The starting design was a 70-residue minibinder that laid an extended N-terminal loop and three helices against an SCP domain-containing protein from Strongyloidea.

Target sequence: MLKMVYDCTIEANALKHANICVYEHSKNEAQPAFGENLYRTTFSGLNKAIAAYQASYLWWRELRDYGVGPSNNFTLALVHRPEKDIAHYAQMAWDTSYKLGCAVVACPNFTYGVCQYGPSGNWIDNLIYTIGNPCSGCPKSYTCNVTEGLCEKK

Starting binder sequence: MDREIDDDDLDEEEKEFFRRLAELDEEEALPAFFEYMLENEEDPGDDPRAAAKKIMQILASFFERRKKKQ

The two are predicted to dock like this:
């Protein structure tokens, strides 16, 4: 699993966009462009940490809800499935995206969550990440709990 | 093809989970959230555990930074 690095420049760009309080993707003014995931709640006073958790959960849950197929390949066919958007999950899990910056702001009528990723993911006909068996990334001296798919120390 | 993601996408059990999560300290909340995400997985054919750990690293970095600013 690729270690994530929190990036202050990306965070500032995410915050700038979030502060506009308009639920739409940014105009991609950064060079190079960042990947971007958006979340909105109907409660403008929601705890910001909880909003971040909810955003991450719902973006991730696209895998459970819709799936990405056995190849883990981000194909045009996958992207064009009606009402089965998995682009948020794919960006979160994207193997080469290692920089992250996020902002959560209280907008007048909703709480707005914006995360941006560098380098951007979601390239057509690229793998989201390299698939292995459950626990394929287990360190030495760990074993797979096949029921949960977690690595456990021996 | 970005659809709107909002809290109406959460079912009642999920809303209750996040309400309880809001009552926990950060040190307890992040592990509880990670375990909750893993319990909702059903597909052993993918490697969602590796991706879930990446999500954990992202969340931990985000909250660690906020602690330092406060």
């Amino acid at each position: 699993m690729l270690k994530m690095v929190y990036d202050c420049t990306i965070e500032a760009n995410a915050l700038k966009h979030a502060n506009i309080c308009v639920y739409e993707h940014s105009k991609n003014e950064a060079q190079p462009a960042f990947g971007e995931n958006l979340y909105r709640t109907t409660f403008s006073g929601l705890n910001k940490a909880i909003a971040a958790y909810q955003a991450s959960y719902l973006w991730w849950r696209e895998l459970r809800d819709y799936g990405v197929g056995p190849s883990n390949n981000f194909t045009l066919a996958l992207v064009h499935r009606p009402e089965k958007d998995i682009a948020h999950y794919a960006q979160m899990a994207w193997d080469t995206s290692y920089k992250l910056g996020c902002a959560v702001v209280a907008c007048p009528n909703f709480t707005y969550g914006v995360c941006q990723y560098g380098p951007s993911g979601n390239w057509i006909d690229n793998l989201i990440y390299t698939i292995g068996n459950p626990c394929s990334g287990c360190p030495k001296s760990y074993t797979c709990n096949v029921t949960e798919g977690l690595c456990e120390k021996k | 093809m970005d659809r709107e993601i909002d809290d109406d996408d959460l079912d009642e059990e999920e809303k209750e989970f996040f309400r309880r999560l809001a009552e926990l300290d950060e040190e307890e909340a992040l592990p509880a959230f990670f375990e909750y995400m893993l319990e909702n997985e059903e597909d052993p054919g993918d490697d969602p555990r590796a991706a879930a750990k990446k999500i954990m690293q992202i969340l931990a970095s985000f909250f660690e930074r906020r602690k330092k600013k406060q």

The binder's loop ran alongside target strand residue R40. Helices 1 and 2 covered the target helix bearing Y53, S56, Y57 and W60, while helix 3 reached across to target M4, Y6 and L100. All structures and effects on binding were computational predictions, not measurements. Below, residues belong to the binder unless assigned to the target.

With E4D, predicted affinity stayed about the same. The shorter loop acid still lay against target Y23 and formed a salt bridge with target R40, suggesting that either length could serve. The starting design remained the current lead.

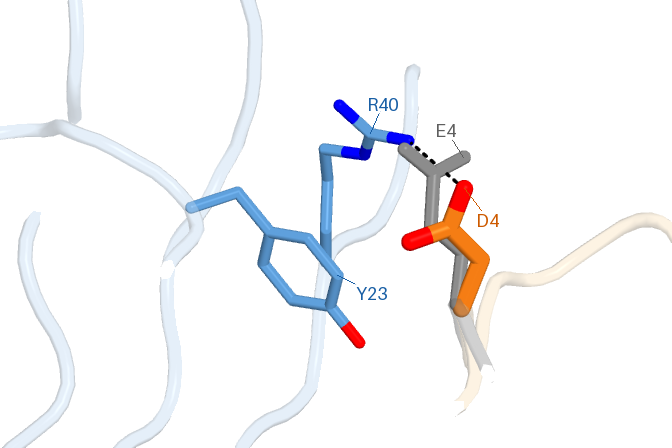
E4D beside target Y23 and R40, with the old side chain gray, the new one orange and target residues blue. Dashes in these pictures mark polar contacts in a single prediction; the discussion ignores those that don't recur across predictions.

As a variant of the current lead, R66E was predicted to be a stronger binder. The helix 3 arginine had placed its positive charge near target K48, whereas glutamate formed a salt bridge with that lysine. Turning repulsion into attraction probably explained the gain, and this mutant became the current lead.

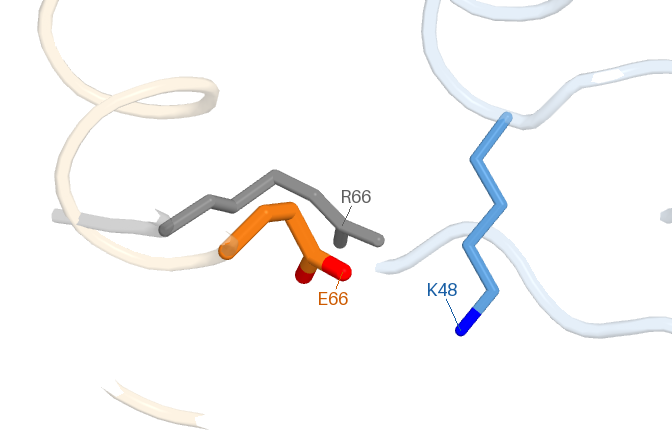
R66E beside target K48.

If E14L were made, the prediction indicated, binding would be severely compromised. In helix 1, E14 had hydrogen-bonded to target Y57 and formed salt bridges with target R61 and R64. Leucine kept only the packing against the tyrosine, presumably leaving the arginines short of a countercharge.

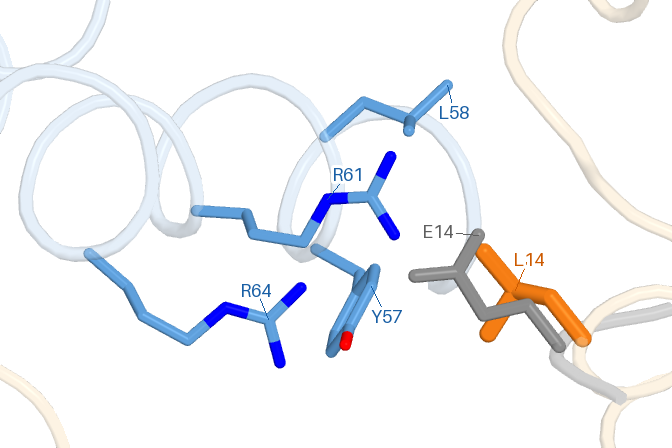
E14L with target Y57, L58, R61 and R64.

With L59S, computed affinity fell sharply. The helix 3 leucine had rested against target A52, Y53 and S56. Serine still touched target Y53 and hydrogen-bonded to target S56, but that bond apparently could not compensate for the missing nonpolar bulk.

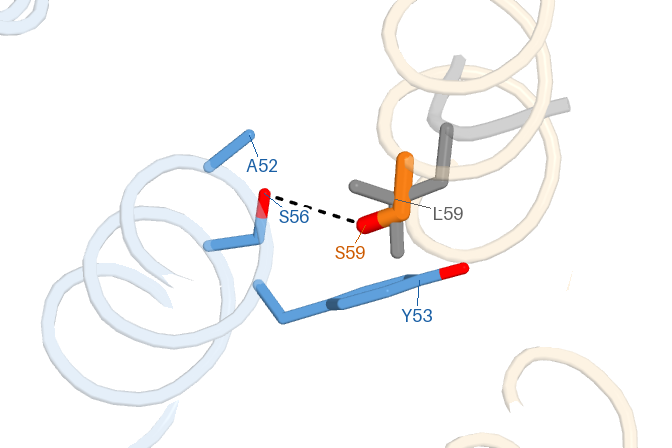
L59S with target A52, Y53 and S56.

The L21Y mutant was predicted to be a far weaker binder than the current lead. L21 in helix 1 had packed against target Y53, and a larger, rigid ring may not have fitted there. The mutant could not be placed reliably on the target, so its contacts were unknown.

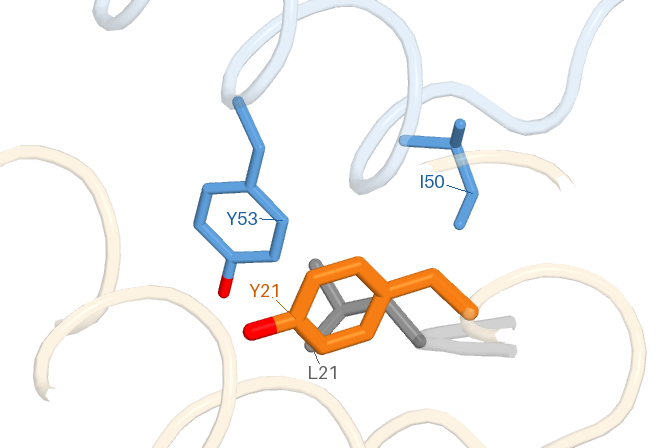
L21Y near target I50 and Y53.

Introducing F18H was expected to impair binding greatly. The helix 1 phenylalanine had lain across target Y53, Q54 and Y57. Histidine, being smaller and more polar, may have suited this largely aromatic surface poorly, although no dependable binding arrangement emerged to test that reading.

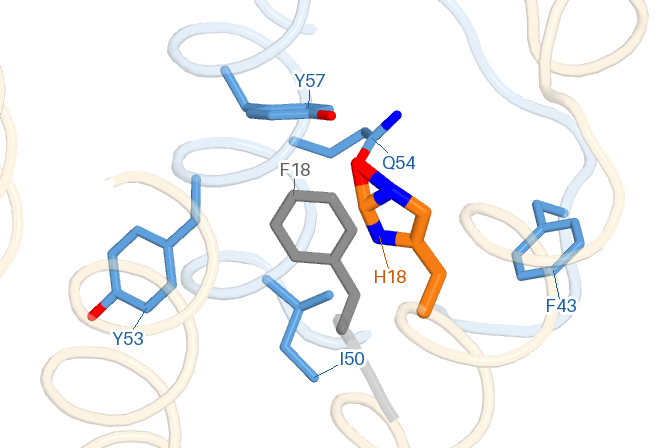
F18H with target F43, I50, Y53, Q54 and Y57.

With A52N, predicted affinity decreased. The binder's alanine, in helix 3, had sat against target W60, which asparagine only grazed. Neighboring A51 gained contact with the same ring, but a small nonpolar group at position 52 seemed the better match for it.

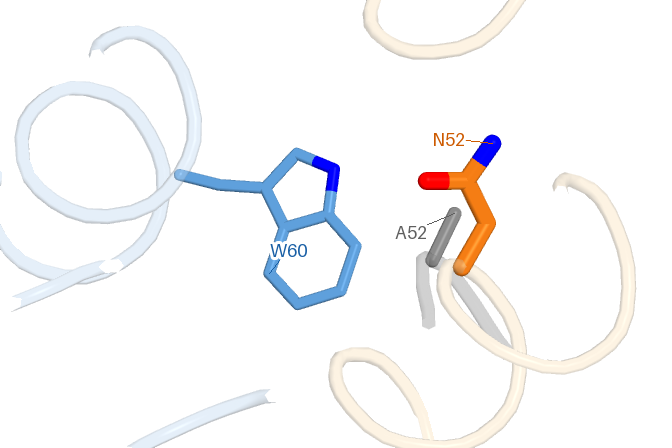
Binder substitution A52N beside target W60.

The double mutant E4K/I58R was modelled as a much weaker binder. K4 kept contact with target Y23. In helix 3, I58 had packed against target M4 and L100; arginine lost the latter and hydrogen-bonded to the backbone of target M92, and the binder shifted position. A charge in that nonpolar patch, or a lysine near target R40, could have been responsible, but the effects were not separated.

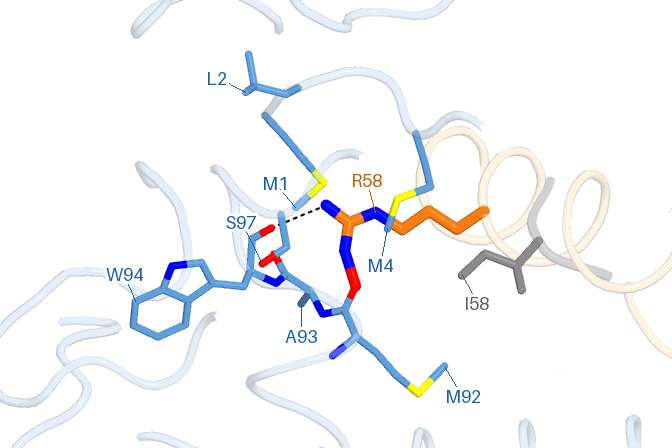
I58R with target M1, L2, M4, M92, A93, W94 and S97.

Making F33L was predicted to compromise binding. From helix 2, phenylalanine had spanned target Y53, S56 and Y57. Leucine reached the tyrosines but not the serine, suggesting that a broad, flat ring filled the site better than a branched chain.

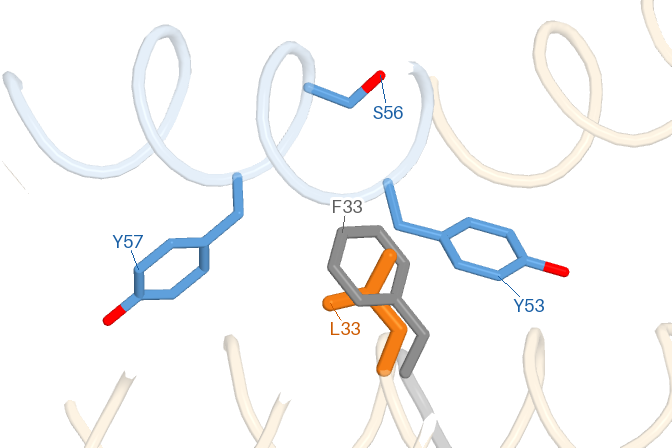
F33L with target Y53, S56 and Y57.

With F33Y, computed affinity also decreased. Tyrosine retained the packing against target Y53 and Y57 and added hydrogen bonds to their backbone and to target S56. The contacts alone did not explain the loss; burying the hydroxyl may have cost more than its bonds returned.

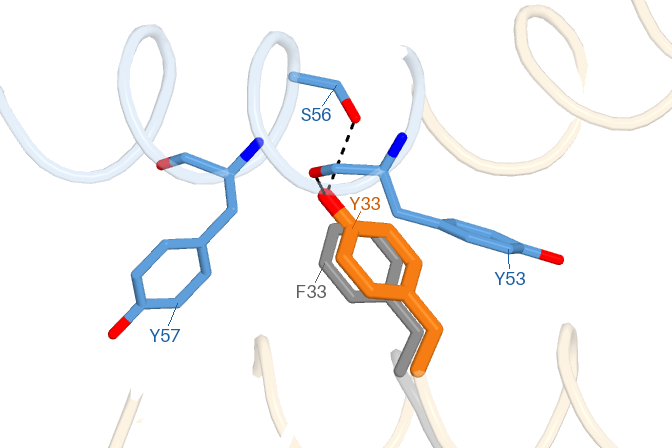
F33Y with target Y53, S56 and Y57.

As a variant of the current lead, D43S was predicted to bind about equally well. Neither residue at this loop position made persistent contact with the target, which probably explained why removing the charge mattered little. The substitution was not retained.

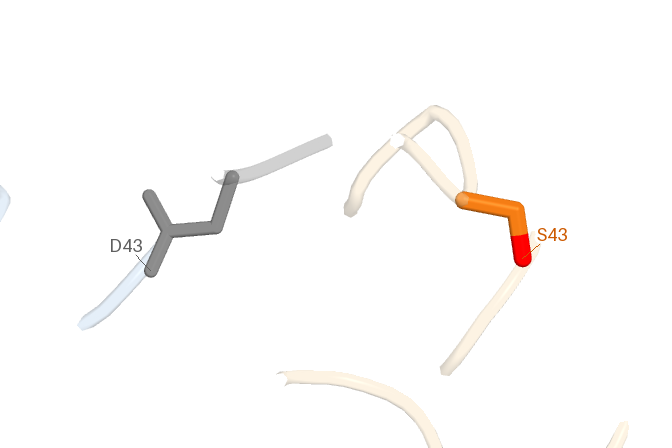
D43S, with the old binder overlaid on the new pose and no target residue close enough to draw.

If A52S were made, the model indicated, binding would suffer. Serine lost the alanine's packing against target W60 and found no lasting replacement, although E41 and A51 now contacted that tryptophan. As with asparagine, a polar group appeared ill suited to this position.

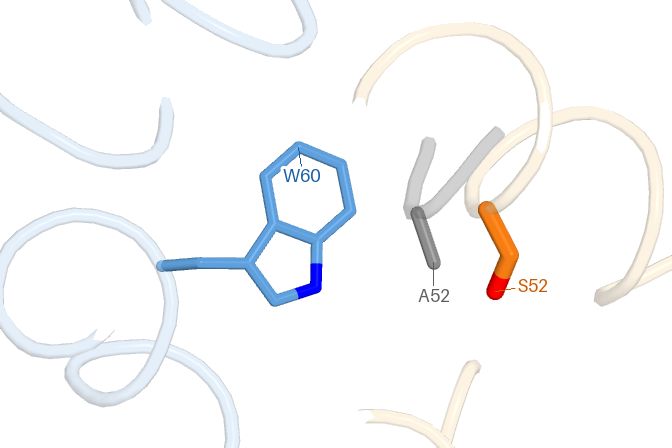
Binder substitution A52S near target W60.

With I58P, predicted affinity increased. Proline preserved the isoleucine's contacts with target M4 and L100 and added target V5 and Y6. Proline usually disrupts helices because it lacks a backbone amide hydrogen, but here its compact ring may have let helix 3 settle against the target's N-terminal segment. The current lead now carried I58P/R66E.

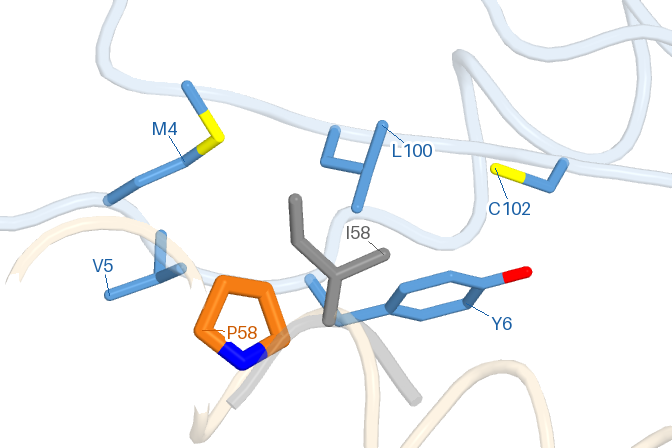
I58P with target M4, V5, Y6, L100 and C102.

The D6T/N40S mutant was predicted to be a stronger binder than the current lead. Threonine lay against target R40 as aspartate had, while S40, in a later loop, packed against target R64, which asparagine had scarcely reached. Nearby, D7 traded a hydrogen bond to target T41 for bonding to target T42. Either loop may have fitted better, so neither substitution could be credited alone. Both joined the current lead.

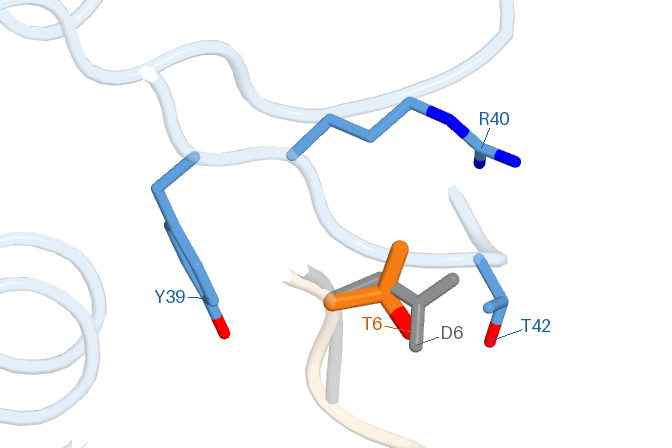
D6T with target Y39, R40 and T42.

Introducing D2S/D47Q was expected to leave binding essentially untouched. Serine removed a negative charge near target D85 and kept the hydrogen bond to target H88, but lost that to target H25. Position 47 gave up its backbone hydrogen bond to target Y129 and only brushed target G132, N133 and P134. Gains and losses in these loops may have cancelled, and the pair was not kept.

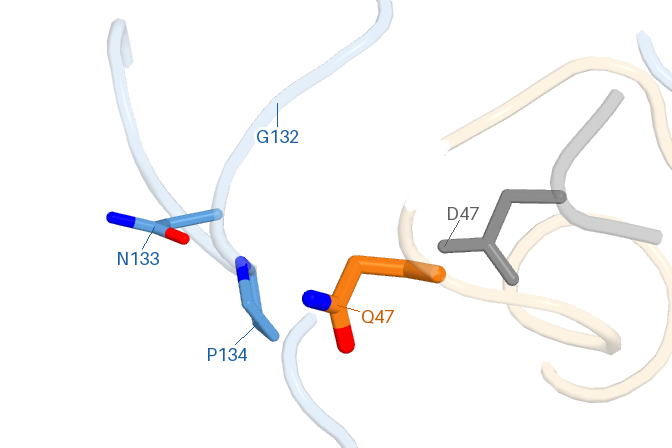
D47Q near target G132, N133 and P134, with the old binder overlaid on the new pose.

With A29Q/K69R, computed affinity declined. Both original residues had made only marginal contact, whereas Q29 packed against target Y53 and R69 formed a salt bridge with target E11. These additions did not explain the decline. Hydrogen bonds lost elsewhere, from D47 to target Y129 and from Q70 to target N47, may have contributed.

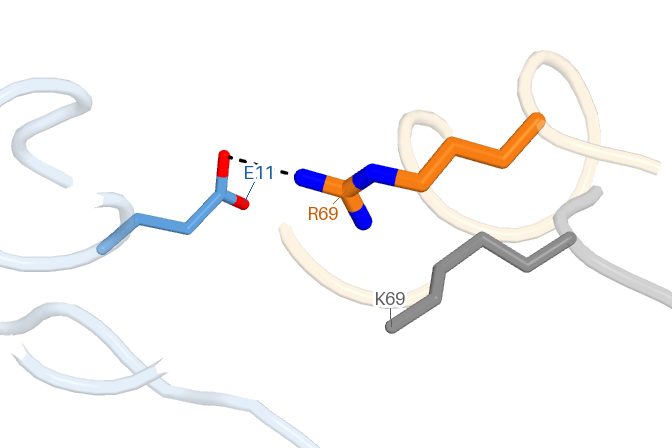
K69R beside target E11, with the old binder overlaid on the new pose.

As a variant of the current lead, A51Y/A52W was modelled as a far weaker binder. A51 had nestled among target M1, W60 and Y129, but tyrosine retained only the tryptophan contact, and position 52 lost its hold on that ring. K54 also lost hydrogen bonds to the backbone of target M4 and D95. Together, the large rings probably kept the start of helix 3 from seating closely.

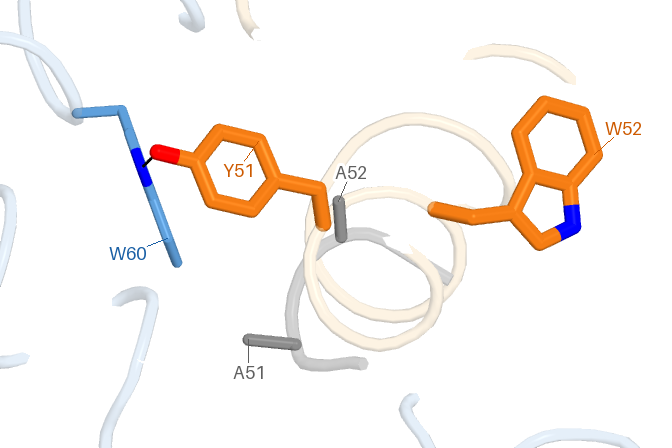
A51Y/A52W near target W60, with the old binder overlaid on the new pose.

Making T6F was predicted to weaken binding. Phenylalanine kept the contact with target R40 and also reached target T42, but D7 lost its packing there and D9 came off target L58. The ring may have gained its contact at the expense of the surrounding loop.

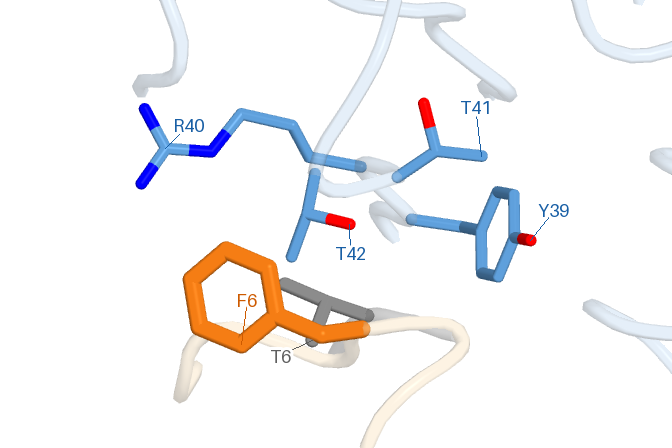
T6F with target Y39, R40, T41 and T42.

With E4R/L59I, predicted affinity dropped steeply. Arginine stayed against target Y23 but forfeited the glutamate's salt bridge with target R40. Isoleucine kept the leucine's contact with target S56 and added target Y53. Charge reversal was a plausible cause, as was a β-branched side chain in helix 3, but neither substitution was tested alone.

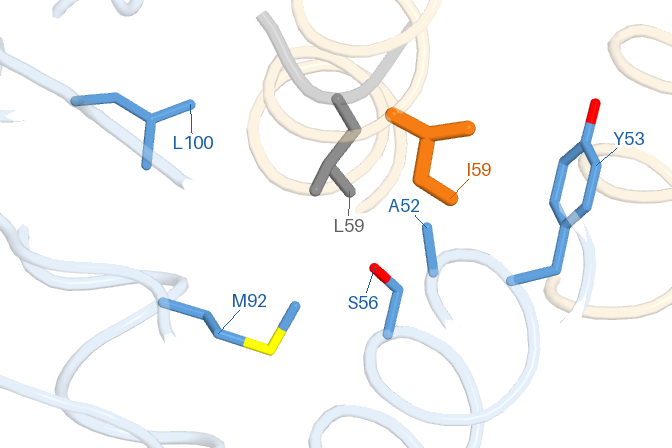
L59I with target A52, Y53, S56, M92 and L100.

The best design overall carried D6T/N40S/I58P/R66E. Its interface was modelled with confidence, and it was predicted to bind far better than the starting design.

Final binder sequence: MDREITDDDLDEEEKEFFRRLAELDEEEALPAFFEYMLESEEDPGDDPRAAAKKIMQPLASFFEREKKKQ

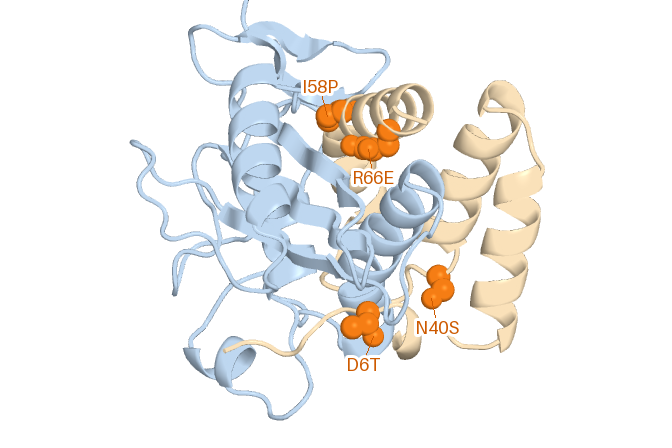
The final complex, with the target pale blue, the binder pale orange and side chains that differ from the start as orange spheres.

Taken together, the predictions favored a closely fitted nonpolar face over target Y53, S56 and Y57, with phenylalanine at binder positions 18 and 33 and leucine at 21 and 59. They also favored alanine at 52, and probably 51, against target W60, and proline at 58 against target M4, V5, Y6 and L100. Acidic side chains suited the target's basic residues: E14 for target R61 and R64, either acid at position 4 for target R40, and E66 near target K48, although in the final model E66 packed against that lysine without a salt bridge. T6 and S40 were favored as a pair. I5, K54 and F62 made extensive contacts but were never varied.

The predictions argued against polar groups at positions 18, 33, 52 and 59, leucine at 14 or 33, and aromatic bulk at 6 or 21. On the evidence of double mutants only, they also disfavored large rings at 51 and 52 and positive charge at 4 or 58. Added hydrogen bonds or salt bridges did not by themselves ensure stronger predicted binding, which appeared to depend on matching side-chain size, polarity and charge to each patch of the target.